Side-chain changes in a minibinder for a Burkholderiales response regulator

The target is a response regulator transcription factor from Burkholderiales, possibly a single domain of the full protein.

Target sequence: MNHVLPDRSTILVMHHDQLLCAGLVAALRQHAAFEIVECAVDEVRMDDVRIDVVIADYGQAMRLADPAFRTLHRPLATARILALTSTDREVDIRRAIEAGIHGYVLRGCSLSELIEGVRTVASGVRYLCQPVAQRMADSLAGASLTSRETEVLRLVAIGESNKAIARQLQIELGTVKSHVSAIMSKLGASSRTHAVGIATTRGLVQEPASAQPVGAAAPAHRIEAPTQVV

The binder is an 82-residue minibinder with this starting sequence: MLELSEKEIEEIIKGVQEGEFPRKDKIKYYEELSEESLGKLAEKAFQKIEELRKEGAPSSEINNQANFLIFLVEQYAKLKNQ

Modelled complex:
Amino acid sequence: MNHVLPDRSTILVMHHDQLLCAGLVAALRQHAAFEIVECAVDEVRMDDVRIDVVIADYGQAMRLADPAFRTLHRPLATARILALTSTDREVDIRRAIEAGIHGYVLRGCSLSELIEGVRTVASGVRYLCQPVAQRMADSLAGASLTSRETEVLRLVAIGESNKAIARQLQIELGTVKSHVSAIMSKLGASSRTHAVGIATTRGLVQEPASAQPVGAAAPAHRIEAPTQVV
Amino acid sequence: MLELSEKEIEEIIKGVQEGEFPRKDKIKYYEELSEESLGKLAEKAFQKIEELRKEGAPSSEINNQANFLIFLVEQYAKLKNQ
Repeated sequence: MNHVLPDRSTILVMHHDQLLCAGLVAALRQHAAFEIVECAVDEVRMDDVRIDVVIADYGQAMRLADPAFRTLHRPLATARILALTSTDREVDIRRAIEAGIHGYVLRGCSLSELIEGVRTVASGVRYLCQPVAQRMADSLAGASLTSRETEVLRLVAIGESNKAIARQLQIELGTVKSHVSAIMSKLGASSRTHAVGIATTRGLVQEPASAQPVGAAAPAHRIEAPTQVV
Repeated sequence: MLELSEKEIEEIIKGVQEGEFPRKDKIKYYEELSEESLGKLAEKAFQKIEELRKEGAPSSEINNQANFLIFLVEQYAKLKNQ
């Protein structure tokens, strides 16, 4: 035991949800491979400690990805960033990847998946939990929808019937049915309802009940946050 | 822009599994790929991840494919920003 010990990865948990942070710290400390540093979001002043991995919420992860911020906070200069977040839309995940985030784990993923993500990122390899990897692969495959298929999908998602779509787009009903069939095939959907669910989750369309501007509330049906559509 | 054959895609995915992740000297090759080819690669990379998980493969092989998938997302973003 007096010789070289295996290198431990120094992990900082920097998440706005204090209860989540406490739970994560407790769980991660059970693993001998990790040395856990806990600090408040506004206390990045550990000059004597180099951080290998930061586990952060989406907002903090995006802030940490900024080289100017990292330069001002020396313990974080070479830290790798693993996002732990409920943010699961395609556009938000892509933005995080473009910003240089090294790992992306959804809050619904298991502790074992988070541990694997931390180990992977610490080793210098980027990490996506399974649902995020699936989302990214589907996003790139979904880019093959034609312009017309995209128009049809948008109208399907807001609840328009095939007849209404045909009328609105000034095309034959049979053509609309063909587009819906192609859309379902390309999305891997088993039903029209399933296709709308996939499309909404992937950020290909806005939510059906929230096409209104930000701040407008749905009446008695339901209220959901609006999504960004590119 | 380059379109990949199914055989070329399979060779790339096999190489990624074996740790032949694209190096700096091969980045220009991927920068010339069409949007459709990037999508096909991404689909195959994920399919390989699913196969490897079902086979109980080492985590390193799965992570190689996931890292490649992230790289493809970055290339797609570059293509769309041009």

The site combines helical surfaces with a loop that includes target Val125, Arg126, Tyr127 and Leu128. The target's helices supply nonpolar residues such as Ile97, Ala133, Met136, Ala137 and Leu140, along with polar ones such as Glu116, Thr120 and Gln130. The binder faces them with its helices 3 and 4.

All structures and binding outcomes here are computed predictions, not measurements. Each variant is made from, and compared with, the baseline, meaning the best design so far.

1. Binder phenylalanine 46 changes to aspartate, and asparagine 67 to serine. Phe46, on helix 3, lies against target Gln130, Ala133, Gln134 and Ala137, while Asn67, on helix 4, touches target Val125 and hydrogen-bonds to Arg126. Carrying both mutations, the binder is predicted to bind less well, and the baseline stays. The variant cannot be placed reliably on the target. A charge on a largely nonpolar patch is a plausible cause, but the two effects cannot be separated.

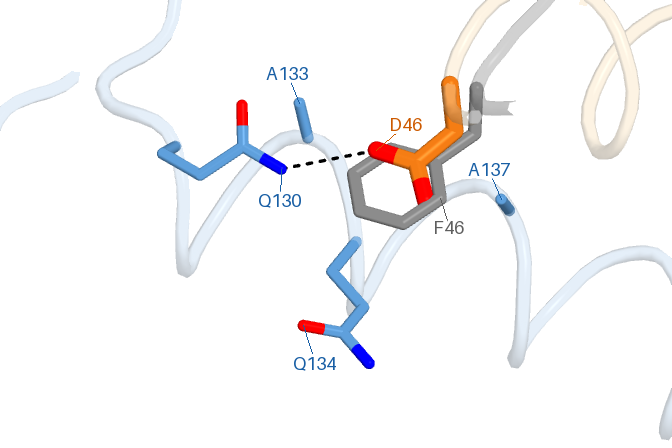
Phenylalanine 46 to aspartate, with the old side chain in gray, the new one in orange, and target Gln130, Ala133, Gln134 and Ala137 in blue. Only one of the repeated predictions is pictured each time, with dashes for its possible hydrogen bonds; the discussion ignores those that don't recur across predictions.

2. Binder alanine 66 changes to isoleucine on helix 4, where the alanine makes no consistent contact with the target. This mutation is expected to leave the binder far better able to bind, and the variant becomes the baseline. Ile66 rests against target Tyr127 and Leu128, so the larger side chain probably bridges a gap that a methyl group cannot.

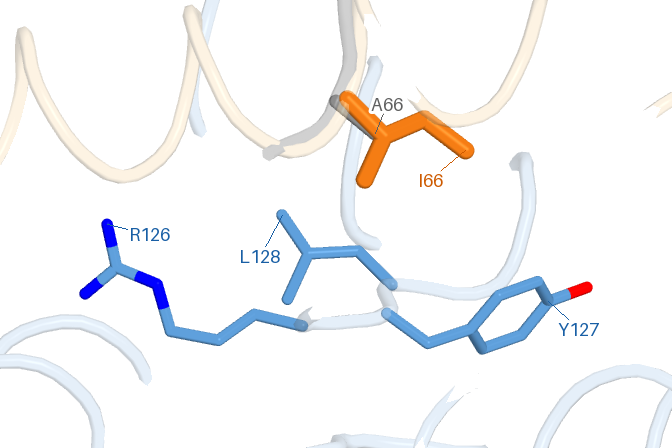
Alanine 66 to isoleucine, beside target Arg126, Tyr127 and Leu128.

3. On binder helix 4, asparagine 67 changes to glutamine and valine 73 to methionine. Asn67 hydrogen-bonds to target Arg126, and Val73 sits among target Ile97, Met136 and Leu140. The predicted verdict is an impaired binder, so neither mutation is kept. Gln67 touches target Val125 and bonds to the Arg126 backbone, while Met73 retains valine's partners. Binder Asn63 loses its hydrogen bond to target Glu116 and its packing against Thr120. Either longer side chain may displace the helix a little.

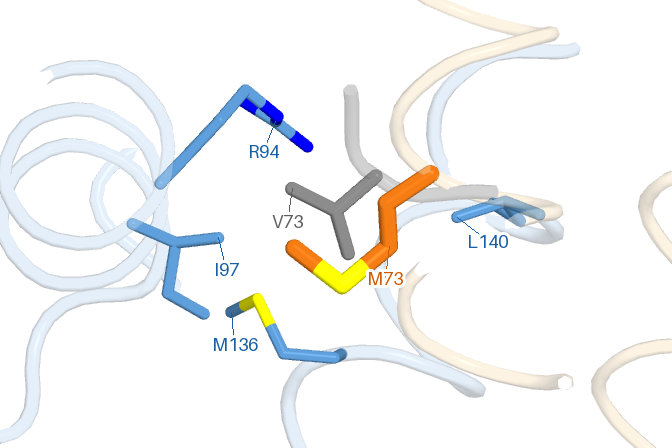
Valine 73 to methionine, with target Arg94, Ile97, Met136 and Leu140.

4. Binder isoleucine 66, which contacts target Tyr127 and Leu128, changes to lysine. With this mutation, modelled binding improves, and the variant becomes the baseline. Lys66 lies along target Leu128 and hydrogen-bonds to its backbone. Binder Asn63 gains contact with target Tyr127, although binder Arg53 loses a hydrogen bond to target Gln130. Lysine likely suits this spot because its carbon chain can pack while its tip reaches a polar partner.

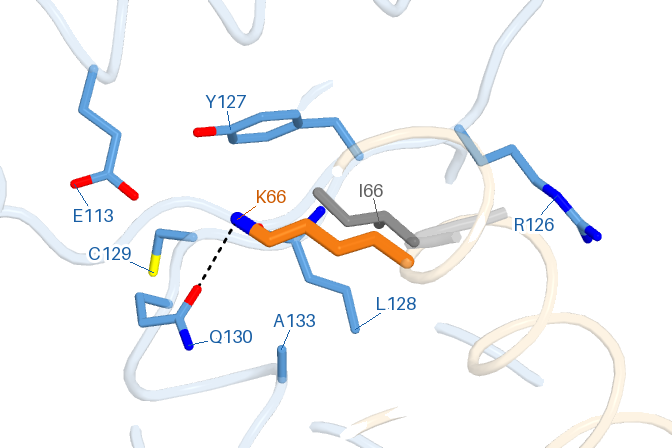
Isoleucine 66 to lysine, near target Tyr127, Leu128, Cys129 and Gln130.

5. Binder lysine 66 changes to arginine, and isoleucine 70, a turn along helix 4, to phenylalanine. Lys66 engages target Leu128, and Ile70 touches target Arg126, Tyr127 and Leu128. The pair is predicted to leave the binder better able to bind, and both mutations enter the baseline. Arg66 forms a salt bridge with target Glu116, leans on Tyr127 and hydrogen-bonds to Gln130. Phe70 spans target Ile97, Ile101, His102, Arg126 and Leu128. Binder Leu69 and Tyr76 also pick up target Leu128 and Arg94, respectively. Charge pairing and broader aromatic packing may both help, but neither can be credited alone.

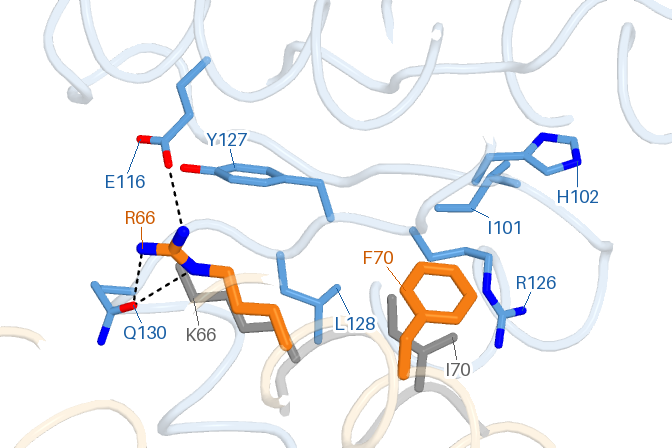
Lysine 66 to arginine and isoleucine 70 to phenylalanine, with target Ile101, His102, Glu116, Arg126, Tyr127, Leu128 and Gln130.

6. Binder valine 73, set among target Ile97, Met136 and Leu140, changes to leucine. The computed verdict is a greatly impaired binder, and valine stays. Leu73 meets the same residues, but contacts shift elsewhere, with binder Asn63 leaving target Thr120 for Val125. Taken with the methionine variant, this suggests a snug space in which extra bulk disturbs the seating of helix 4.

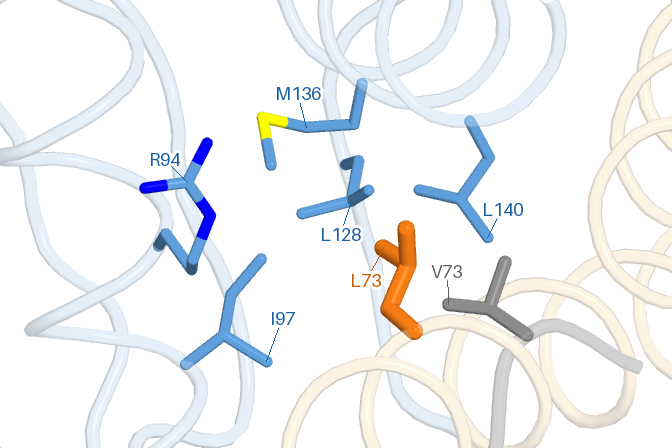
Valine 73 to leucine, among target Arg94, Ile97, Leu128, Met136 and Leu140.

7. Binder isoleucine 49, on helix 3, changes to valine. The isoleucine only grazes target Gln130. Carrying this mutation, the binder is predicted to bind far less well than the baseline, which stands. Val49 is similarly peripheral, yet binder Asn63 loses its hold on target Thr120, and binder Arg66 its hydrogen bond to target Gln130. Direct contacts at position 49 do not explain the drop, though the missing methyl group may support the binder's own packing.

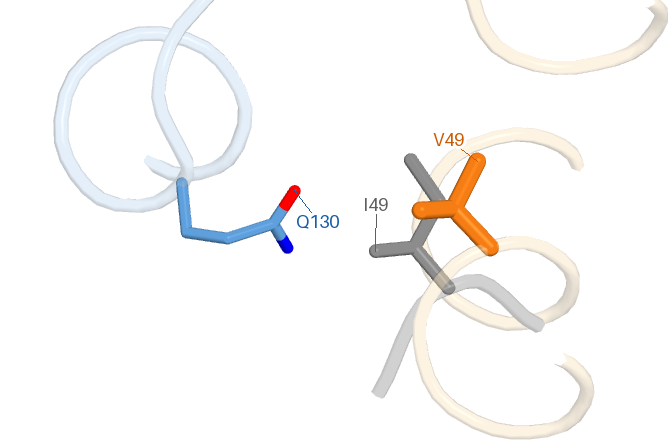
Isoleucine 49 to valine, near target Gln130.

8. Binder phenylalanine 46 changes to leucine, and asparagine 67 to serine. Phe46 covers target Ala133, Gln134 and Ala137, while Asn67 touches target Val125 and hydrogen-bonds to Arg126, including its backbone. These mutations are expected to leave the binder far less able to bind, and are set aside. Leu46 no longer reaches target Ala137, and Ser67 merely brushes Val125, without bonding to Arg126. Binder Arg53 and Arg66 also lose target Gln130, and binder Leu69 loses target Leu128. Both replacements may be too short, though their shares of the loss are unknown.

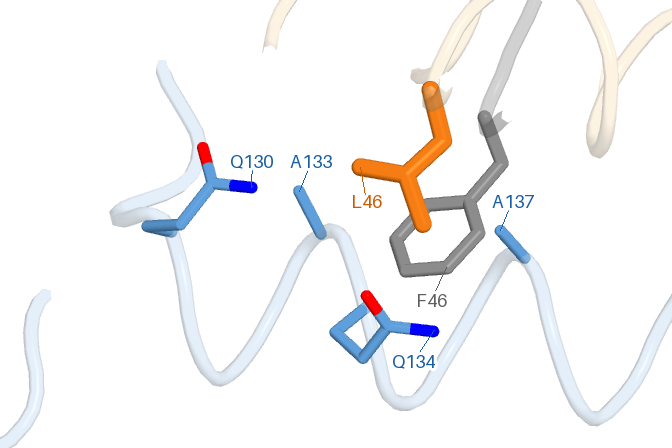
Phenylalanine 46 to leucine, facing target Gln130, Ala133, Gln134 and Ala137.

9. Binder glutamate 50 changes to lysine, and phenylalanine 70 to glycine. Glu50, on helix 3, hydrogen-bonds to target Gln130, and Phe70 covers the patch around target Ile97, Ile101 and Leu128. The predicted verdict is a much poorer binder, so the baseline holds. Both new residues scarcely reach the target, and binder Arg66 loses its bond to target Gln130, although binder Asn67 gains contact with target Arg126. Removal of the ring, glycine's tendency to loosen helices and the charge reversal could each contribute.

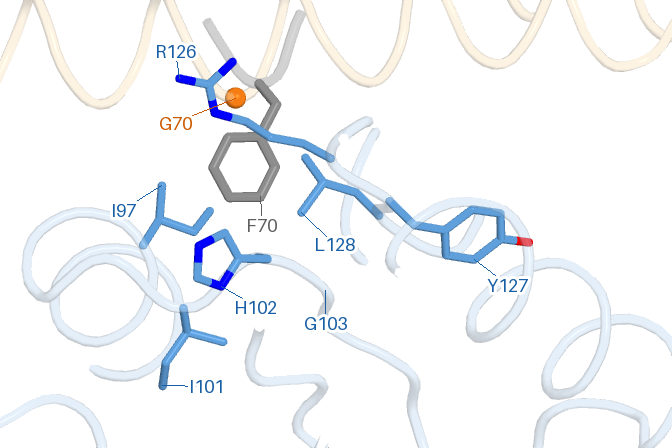
Phenylalanine 70 to glycine, with target Ile97, Ile101, His102, Arg126 and Leu128.

10. Binder asparagine 63, on helix 4, changes to serine. The asparagine touches and hydrogen-bonds to target Thr120. With serine, predicted binding is about unchanged, and the baseline keeps asparagine. Ser63 makes only glancing contact with target Thr120 and Val125. The Thr120 bond therefore seems dispensable, and its loss in variants 6 and 7 is more likely a symptom than a cause.

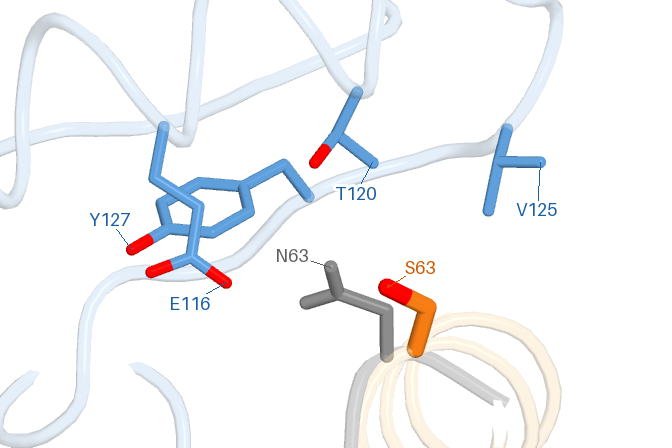
Asparagine 63 to serine, near target Glu116, Thr120, Val125 and Tyr127.

11. Binder alanine 42, which sits on helix 3 against target Leu140, changes to aspartate. The mutation is predicted to leave the binder far less able to bind, and it is not kept. No dependable bound arrangement emerges, so new contacts cannot be described. A larger, charged group probably fits poorly against leucine, where it would shed water without gaining a polar partner.

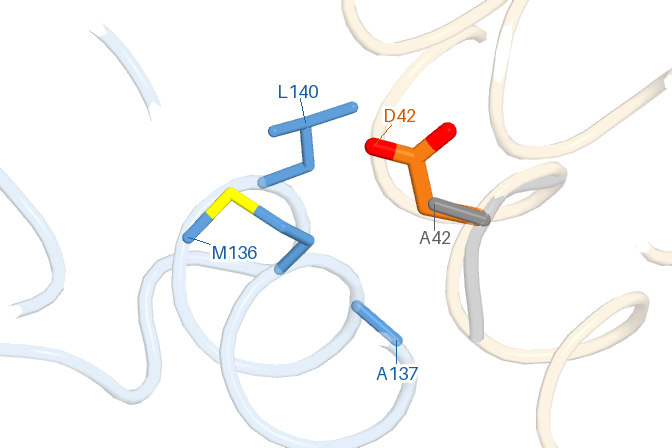
Alanine 42 to aspartate, overlaid on the baseline's pose, with target Met136, Ala137 and Leu140.

12. Binder alanine 77, on helix 4 and touching target Glu98, changes to aspartate. The modelled verdict is a roughly equivalent binder, and alanine stays. Asp77 forms a salt bridge with target Arg94 but also lies near the negative Glu98, and binder Glu50 loses its bond to target Gln130. The attraction and the penalties plausibly cancel.

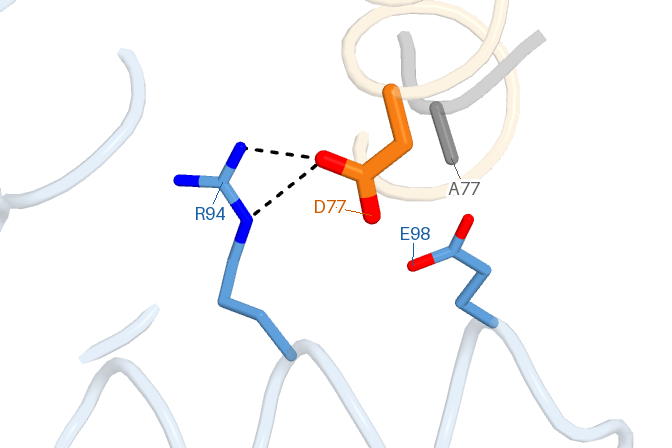
Alanine 77 to aspartate, beside target Arg94 and Glu98.

13. Binder leucine 72, on helix 4, changes to isoleucine. The leucine has only marginal contact with target Leu140. Carrying this mutation, the binder has weaker predicted binding, and the baseline remains. Ile72 is just as marginal, but binder Leu69 comes away from target Leu128 and Ala137. Branching closer to the backbone may disturb this neighbor's packing.

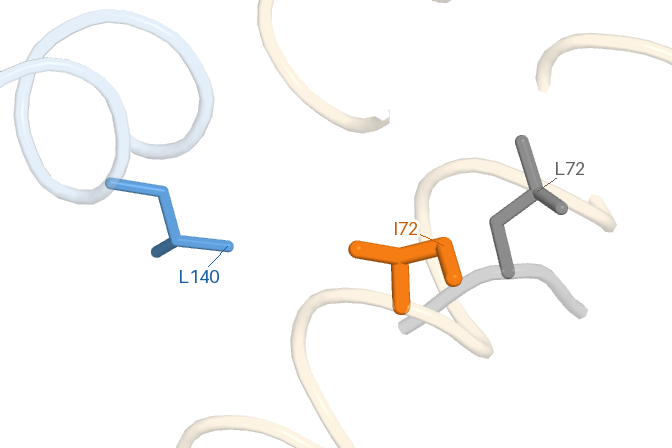
Leucine 72 to isoleucine, near target Leu140.

14. Binder glutamate 35, on helix 3 and just brushing target Leu140, changes to leucine. This mutation is expected to leave the binder less able to bind, and it is dropped. Leu35 only skims target Ala143, while binder Asn63 and Leu69 lose packing against target Thr120 and Ala137, respectively. The leucine apparently finds little to cover, but the local contacts do not explain the decline.

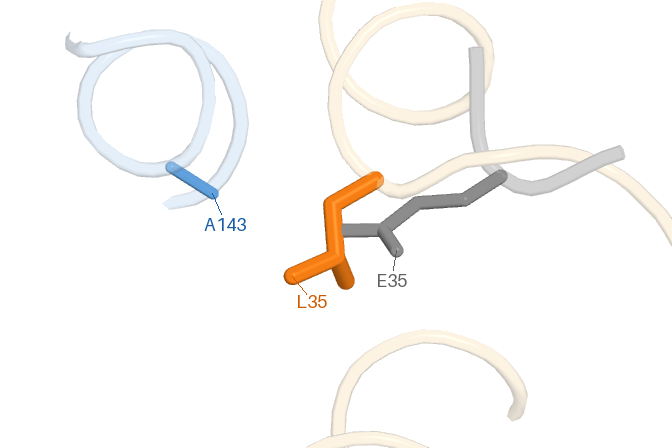
Glutamate 35 to leucine, near target Ala143.

15. Binder alanine 42, resting on target Leu140, changes to glutamate. The predicted verdict is a severely impaired binder, and alanine stays. As with aspartate, the complex cannot be modelled with confidence. A longer reach does not rescue an acidic group here, which suggests that the position resists negative charge, added bulk or both.

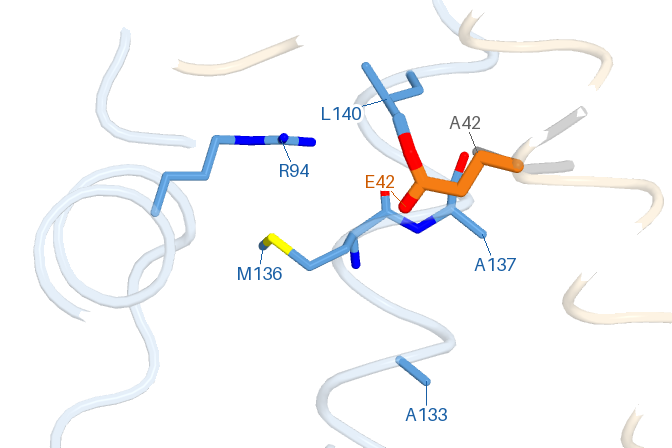
Alanine 42 to glutamate, with target Arg94, Ala133, Met136, Ala137 and Leu140.

The best design overall is variant 5, which differs from the start by alanine 66 to arginine and isoleucine 70 to phenylalanine. It is predicted to bind far better than the start, and its interface is modelled with confidence.

Final sequence: MLELSEKEIEEIIKGVQEGEFPRKDKIKYYEELSEESLGKLAEKAFQKIEELRKEGAPSSEINNQRNFLFFLVEQYAKLKNQ

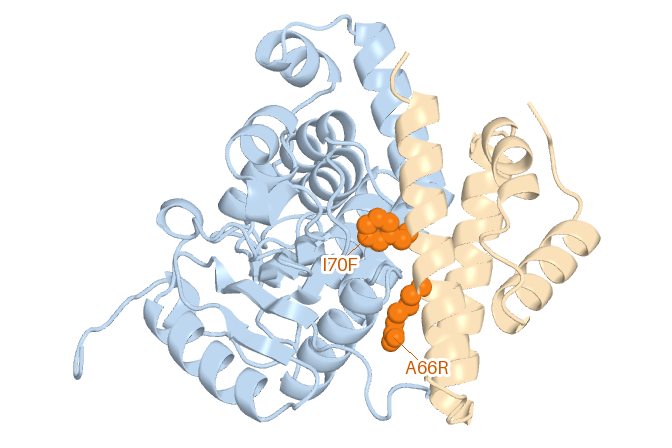
The final complex, with the target in pale blue, the binder in pale orange and the side chains that differ from the start as orange spheres.

Against this target, the predictions favor a binder whose helix 4 fits closely along the target loop from Val125 to Leu128. Binder position 66 does best with a long, positively charged side chain that can both pack and hydrogen-bond. The best combination pairs arginine there with an aromatic ring at 70, reaching target Ile97, Ile101 and His102. Binder Asn67 and Glu74 supply polar partners for target Arg126, while binder Leu69 and a compact Val73 cover nonpolar surface. On helix 3, the predictions favor a small, uncharged Ala42 and the broad ring of Phe46, although positions 46 and 67 are tested only in double mutations.

Binder positions 63 and 77 tolerate the mutations tried. The predictions disfavor acidic residues at 42, extra bulk at 73, leucine at 35 and variants that remove the ring at 46 or 70. They also favor keeping Ile49 and Leu72, where even conservative mutations weaken predicted binding despite little direct contact with the target.